# Substitutions in a minibinder against a YCII-related domain

Let us begin with the surface that the binder covers. Our target is a YCII-related domain-containing protein from Actinomycetes, and the site spans helices, loop residues and a neighbouring strand. Nonpolar side chains lie here among several acidic ones, a tyrosine and an arginine.

Here is the target sequence: MKYFAVSYDYNPSNPIIAQARPKHREFIGALHAKGQVCGSGPFTDSKGGALIVLQFEDESVEVAQVIEIMDQDPFYTEGAVTARAFREWNPVINSF

And here is the starting design, a minibinder of 66 residues: MLTEDERERLRRHLDGLRSDRAFIEAEKRRLAAELGREEFRRKARALDAILARVDRIYAEIERALS

Co-folded model of the target and the binder:
Amino acid sequence: MKYFAVSYDYNPSNPIIAQARPKHREFIGALHAKGQVCGSGPFTDSKGGALIVLQFEDESVEVAQVIEIMDQDPFYTEGAVTARAFREWNPVINSF
Amino acid sequence: MLTEDERERLRRHLDGLRSDRAFIEAEKRRLAAELGREEFRRKARALDAILARVDRIYAEIERALS
Repeated sequence: MKYFAVSYDYNPSNPIIAQARPKHREFIGALHAKGQVCGSGPFTDSKGGALIVLQFEDESVEVAQVIEIMDQDPFYTEGAVTARAFREWNPVINSF
Repeated sequence: MLTEDERERLRRHLDGLRSDRAFIEAEKRRLAAELGREEFRRKARALDAILARVDRIYAEIERALS
């Protein structure tokens, strides 16, 4: 199993975030239905943004493919995400 | 004719594309420092394909704003 930590920067007060959230949840839900989401949700501090932890049985998956998948997120396609980071991650202690 | 609201949405999209470009360039620099030549070239090729798409979309948006 190969894991990635994906982080979004966005202004939580941006109305595009609220407007796109239902379709964003549909997008994340589809990945979750494929077994590809360990956890996803917004940071609850004043900075905002989100953390999305992904997993893949195909260990050949790399950062480039994860970027291509997440390019389809309505939060991103609607222009609400101001920065993204993608990092391969090893959950040495794993409660997922 | 784009409205001012539509122009602002496109400008925010350009900001996101610039940020994506910066992230991918930093990723390539890190891989160049960590990997042997063959592995770096393989991973860099995939990232370069994404950069080409980012640059193409950026140019399309710039044309729409001009």

The binder meets this surface with two helices. From the first, S19, D20, F23 and I24 reach the target's strand and its helical residues I67 and Y76. From the second, R42, K43, L47, I50 and R53 lie along the target's stretch from E62 to D71.

Every structure and every effect on binding that we discuss is computed, and none has been measured. We compare each candidate with the parent sequence, meaning the best design up to that point.

## K43Y

We first replace a lysine in the binder's second helix with tyrosine, and predicted affinity is far lower. In the parent sequence, K43 rests against the target's E62, an acidic loop residue. With tyrosine, the binder cannot be placed with confidence, so we have no new contacts to read. A flexible, positive side chain plausibly suits this acidic neighbour better than a bulky, neutral ring. We keep K43.

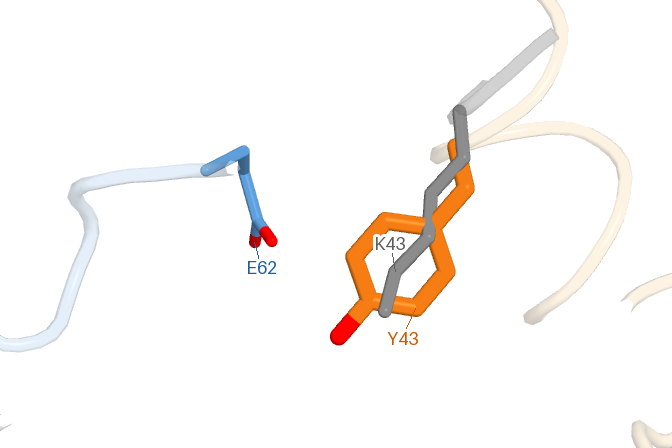
K43Y beside the target's E62, with the old side chain in gray, the new one in orange and the target's residue in blue. These views use one predicted model apiece and draw its polar contacts as dashes; the text goes by what most predictions agree on, which may be fewer bonds.

## F23N

Moving to the first helix, we try F23N, which by the model is far less likely to bind. The phenylalanine lies against A85 and F86 on the target's strand, whereas the asparagine candidate has no reliable bound arrangement. I infer that a small polar amide cannot replace the ring on this nonpolar patch, and the parent sequence stands.

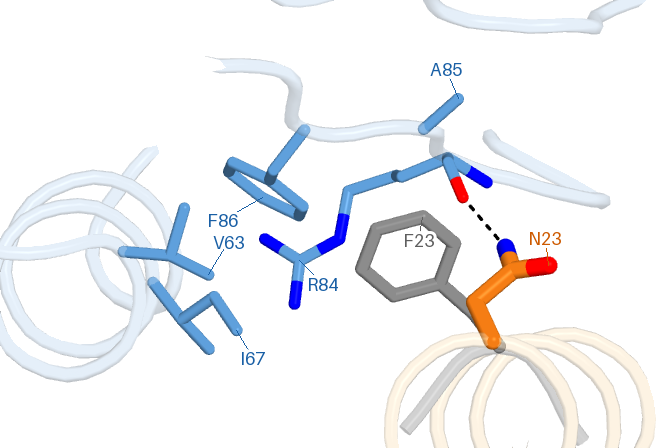
F23N with the target's V63, I67, R84, A85 and F86.

## V54D

V54D puts an acid in the second helix, and predicted affinity is higher. Neither valine nor aspartate keeps a steady contact with the target. Elsewhere, the binder's F23 now reaches the target's V63, while its R53 loses a salt bridge to the target's E68. These shifts do not clearly explain the gain. We carry V54D forward.

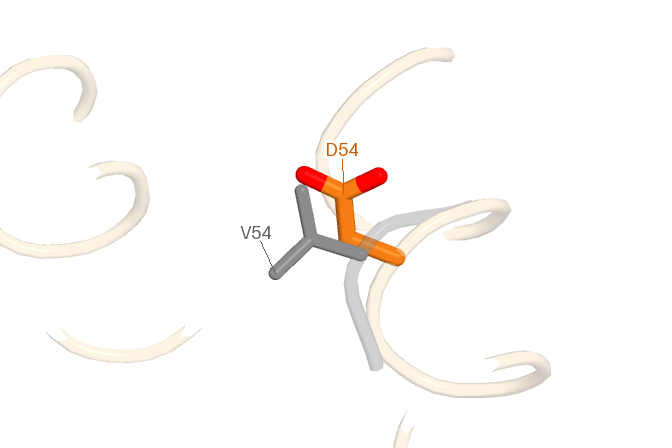
V54D, with no target residue near enough to be drawn.

## S19L/F23M

Next come two substitutions in the first helix, S19L/F23M, and together they give a much lower predicted affinity. The binder's S19 hydrogen-bonds to the backbone of the target's T82 and touches A83. Leucine has no hydroxyl and simply leans on T82. At position 23, methionine still meets the target's F86 but trades V63 and A85 for I67 and R84.

The binder's I24 also comes away from the target's I67, and its D54 sits near the like charge of the target's D71. Losing either the hydrogen bond or the rigid ring could be costly, and we cannot separate the two. Neither substitution stays.

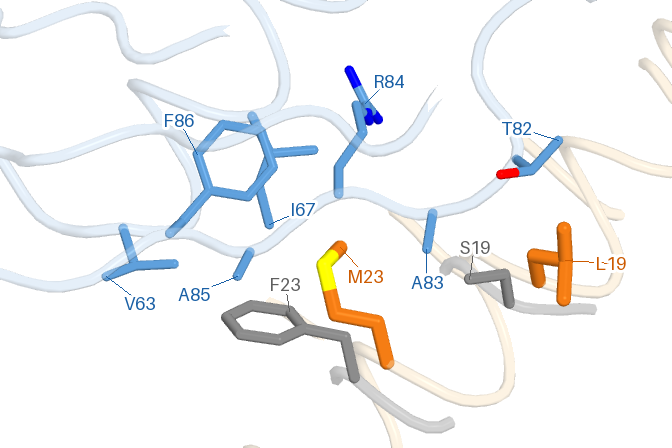
S19L/F23M with the target's V63, I67 and T82 through F86.

## G16W

With G16W, in the first helix, the design is less likely to bind, by the model. Glycine only grazes the target's Y76. Tryptophan hydrogen-bonds to that tyrosine and presses against both it and G79. However, the binder's R12 loses its hold on the target's I16, G79 and the backbone of E78. The large ring seems to cost its neighbour more than it contributes itself, so glycine remains.

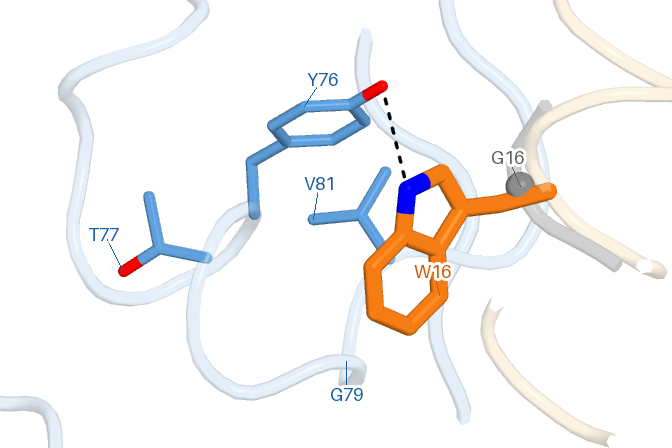
G16W with the target's Y76, T77, G79 and V81.

## D15V

One position earlier, D15V gives a higher predicted affinity. The aspartate has no lasting contact with the target, and valine only brushes T82. The clearer changes are nearby, where the binder's R9 settles against the target's E78 and its H13 against Y76. Removing a negative charge may help this part of the helix approach an acidic surface. D15V joins V54D in the parent sequence.

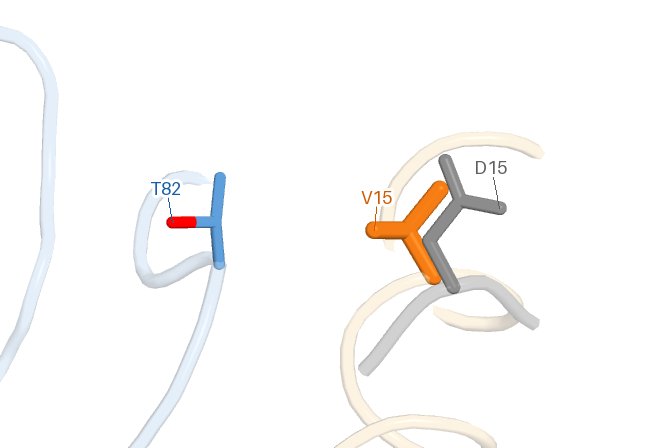
D15V beside the target's T82.

## F23D/E27Q

This candidate pairs F23D with E27Q, a turn apart on the first helix, and the model makes it far less likely to bind. Where phenylalanine sits firmly on the target's A85 and F86, aspartate hardly reaches the strand. Q27 does more than the glutamate it replaces, turning a glancing contact with the target's V63 into a close one and hydrogen-bonding to the backbone of F86.

Elsewhere, the binder's R9 exchanges packing for a salt bridge with the target's E78, while its H13 and R42 lose their contacts with Y76 and E62. Given F23N, I suspect the missing ring, although the pair does not isolate it. We drop both substitutions.

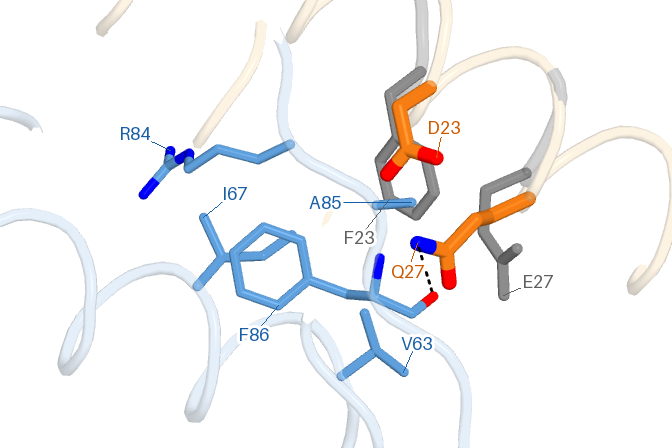
F23D/E27Q with the target's V63, I67, R84, A85 and F86.

## F23E

Now we make F23E by itself, and predicted affinity is far lower. Glutamate reaches the target's A85 but gives up F86, and the binder's H13 slips off the target's Y76. Placing a carboxylate against nonpolar groups means shedding water with little in return, which probably adds to the cost of losing the ring. F23 stays.

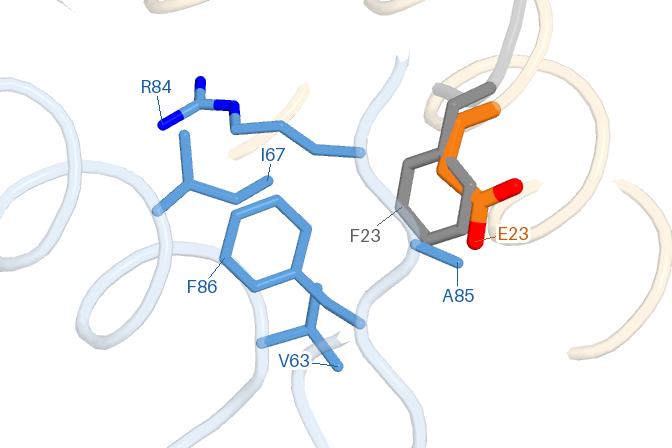
F23E with the target's V63, I67, R84, A85 and F86.

## D20L

D20L, also in the first helix, leaves predicted affinity about the same. The aspartate has mixed surroundings: it touches and hydrogen-bonds to the target's Y76 and forms a salt bridge with R84, but it also lies close to the negative D71. Leucine exchanges all of this for nonpolar contact with the target's I67, while the binder's D54 comes near D71. The gains and losses may roughly cancel, and the parent sequence is unchanged.

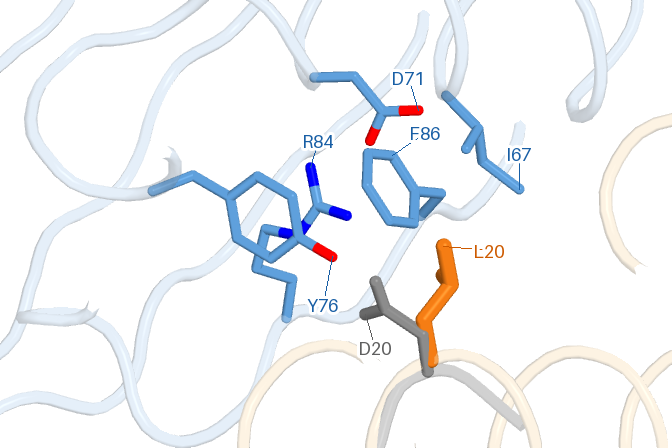
D20L with the target's I67, D71, Y76, R84 and F86.

## D20Q/I57E

With D20Q/I57E we change one residue in each helix, and the candidate is more likely to bind, by the model. Glutamine gives up the aspartate's salt bridge and its contacts with the target's Y76, and instead hydrogen-bonds to both D71 and R84. A neutral amide can donate to an acid and accept from an arginine, so it fits this mixed pair without charge repulsion.

Position 57 makes no steady target contact before or after. The binder's H13 gains a hydrogen bond to the backbone of the target's Y76, and its F23 reaches I67. Against that, its S19 leaves the target's A83 and its D54 lies near D71. Glutamine offers the more visible explanation, but we cannot assign the credit to it alone. Both substitutions enter the parent sequence.

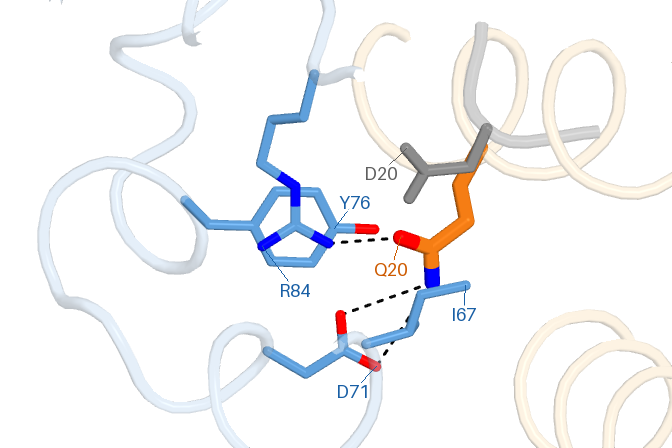
D20Q with the target's I67, D71, Y76 and R84.

## L47A

Shortening a side chain on the second helix with L47A lowers predicted affinity. Leucine fits against the target's A64, which alanine can scarcely reach. Because A64 is itself so small, the binder presumably has to supply the bulk that fills the space between the helices. We retain leucine.

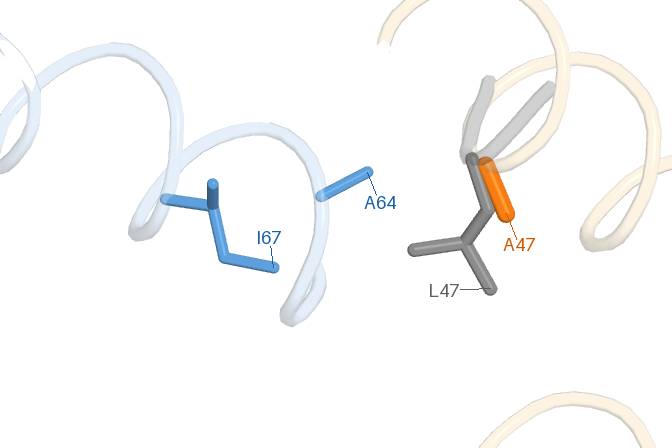
L47A with the target's A64 and I67.

## F23L/L47D

F23L/L47D alters both helices, and by the model binding is far less likely. In the parent sequence, F23 covers the target's I67, A85 and F86, and L47 covers A64. The candidate yields no trustworthy placement on the target. Shrinking one nonpolar side chain and charging another could each do harm, so we cannot say how leucine alone would fare at position 23. Neither is kept.

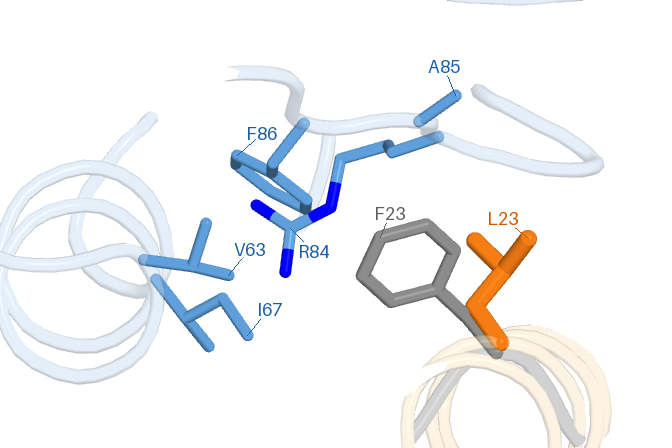
F23L, with the candidate laid onto the pose of the parent sequence, near the target's V63, I67, R84, A85 and F86.

## G16V

We return to the binder's position 16 with G16V, and predicted affinity is lower. Valine sits against the target's Y76 and G79, where glycine makes only slight contact with Y76. The binder's Q20 gains a hydrogen bond to that tyrosine and its F23 reaches the target's V63, but its H13 loses the hydrogen bond to the Y76 backbone. Even a modest branched side chain may disturb how the helix sits. Glycine stays.

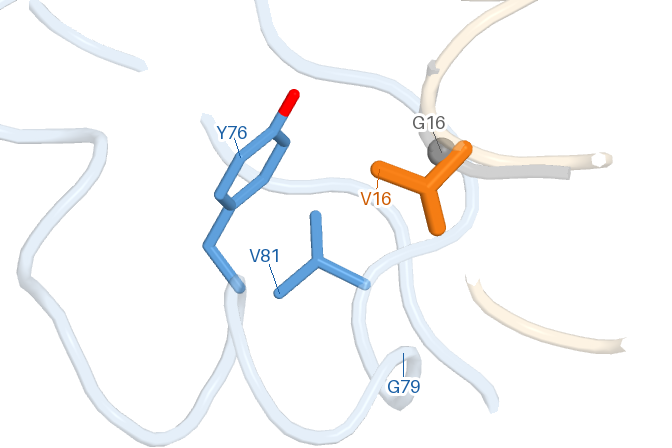
G16V with the target's Y76, G79 and V81.

## G16Y

Tyrosine at the same position, G16Y, makes the design far less likely to bind, by the model. It extends well beyond glycine, touching the target's Y76, V81 and R84 and hydrogen-bonding to R84. The binder's S19 and F23 also pick up the target's A83 and V63.

Meanwhile, the binder's R9 comes off the target's E78, and its H13 and Q20 lose their hydrogen bonds to the Y76 backbone and D71. As with tryptophan and valine, added contacts come with losses among the neighbours, which suggests there is little room here. We keep the parent sequence.

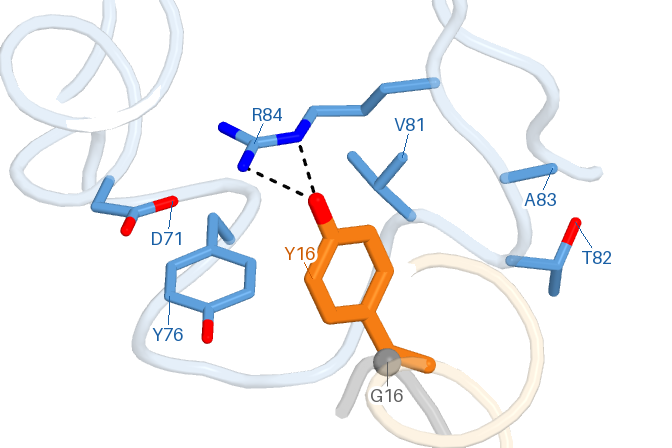
G16Y with the target's D71, Y76 and V81 through R84.

## R12E/E27D

For R12E/E27D, both on the first helix, predicted affinity is lower. Arginine lies against the target's I16 and G79 and hydrogen-bonds to the backbone of E78, whereas glutamate keeps only G79. The binder's R9 also loses the target's T77 backbone and E78, although its S19 regains A83. Position 27 just skims the target's V63 with either acid. The charge reversal near E78 looks the likelier cause, but it is not tested alone. We take neither forward.

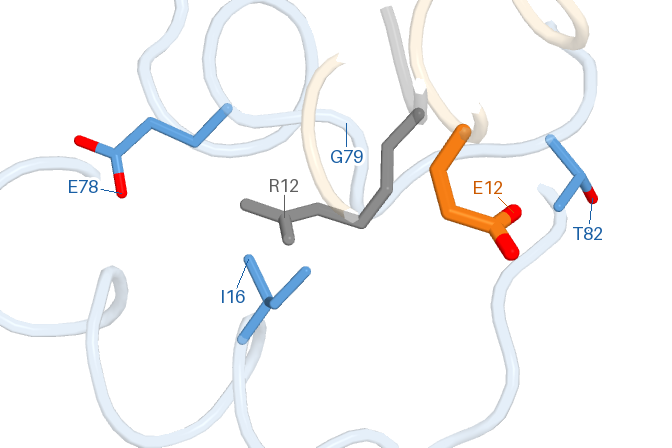
R12E with the target's I16, E78, G79 and T82.

## H13V

H13V, in the first helix, is about as likely to bind as the parent sequence, by the model. Histidine rests on the target's Y76 and hydrogen-bonds to its backbone, while valine only brushes T77 and G79. Those histidine contacts therefore seem dispensable, which cautions us against blaming the position 16 results on that hydrogen bond alone. H13 remains.

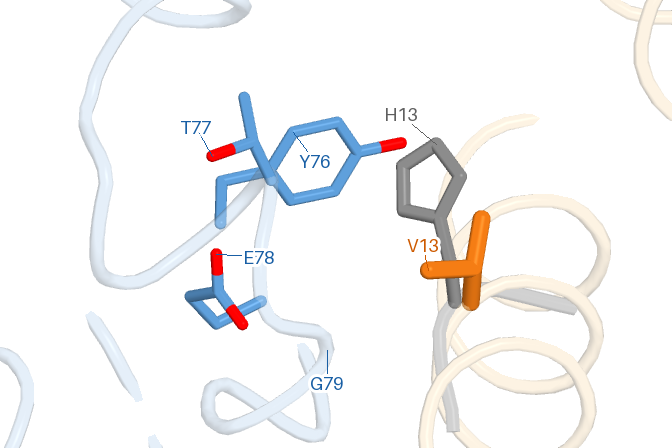
H13V with the target's Y76, T77, E78 and G79.

## I50L

On the second helix, I50L brings essentially no change in predicted affinity. Isoleucine touches the target's A64, I67 and E68, and leucine keeps A64 and I67. The nonpolar contacts may be what matters here, and either isomer can provide them. We stay with isoleucine.

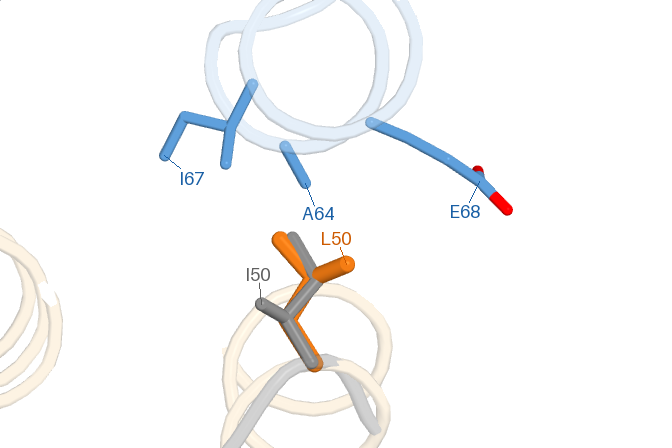
I50L with the target's A64, I67 and E68.

## D15V/D20Q/V54D/I57E

The best design overall carries D15V/D20Q/V54D/I57E. Its predicted affinity is far higher than that of the starting design, and its interface is modelled with confidence.

Here is its sequence: MLTEDERERLRRHLVGLRSQRAFIEAEKRRLAAELGREEFRRKARALDAILARDDREYAEIERALS

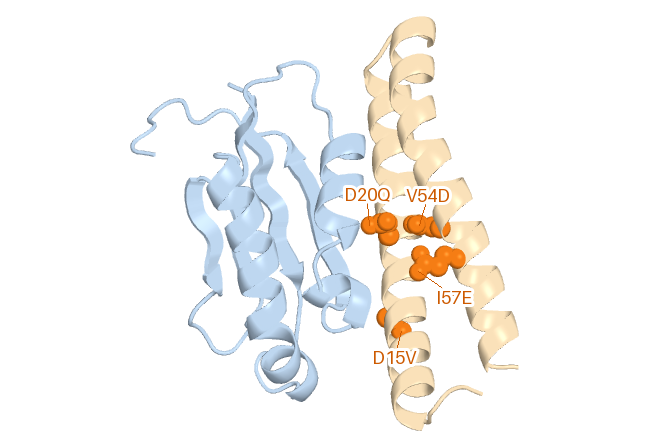
The whole final complex, with the target in pale blue, the binder in pale orange and the side chains of D15V/D20Q/V54D/I57E as orange spheres.

So what does this target want from a binder? The predictions favor a nonpolar centre, above all phenylalanine at binder position 23 against the target's I67, A85 and F86. Every candidate that replaces it fares far worse. Beside it, the binder's I24, L47 and I50 cover the target's A64 and I67, with leucine preferred to alanine at 47 and either leucine or isoleucine serving at 50.

Around that centre, the predictions favor polar partners. The binder's R42 and K43 pair with the target's E62, its R53 with D71, and its R9 and R12 with the stretch from T77 to G79. Its S19 hydrogen-bonds to the target's strand, and Q20, favored together with E57, links the target's D71 and R84. Valine at 15 and aspartate at 54 help as well, for reasons their own contacts leave unclear.

The predictions argue against polar or acidic residues at binder position 23 and tyrosine at 43, and more tentatively against acids at 12 and 47. They also favor leaving position 16 as glycine, since each larger side chain tried there adds contacts of its own and still lowers predicted affinity.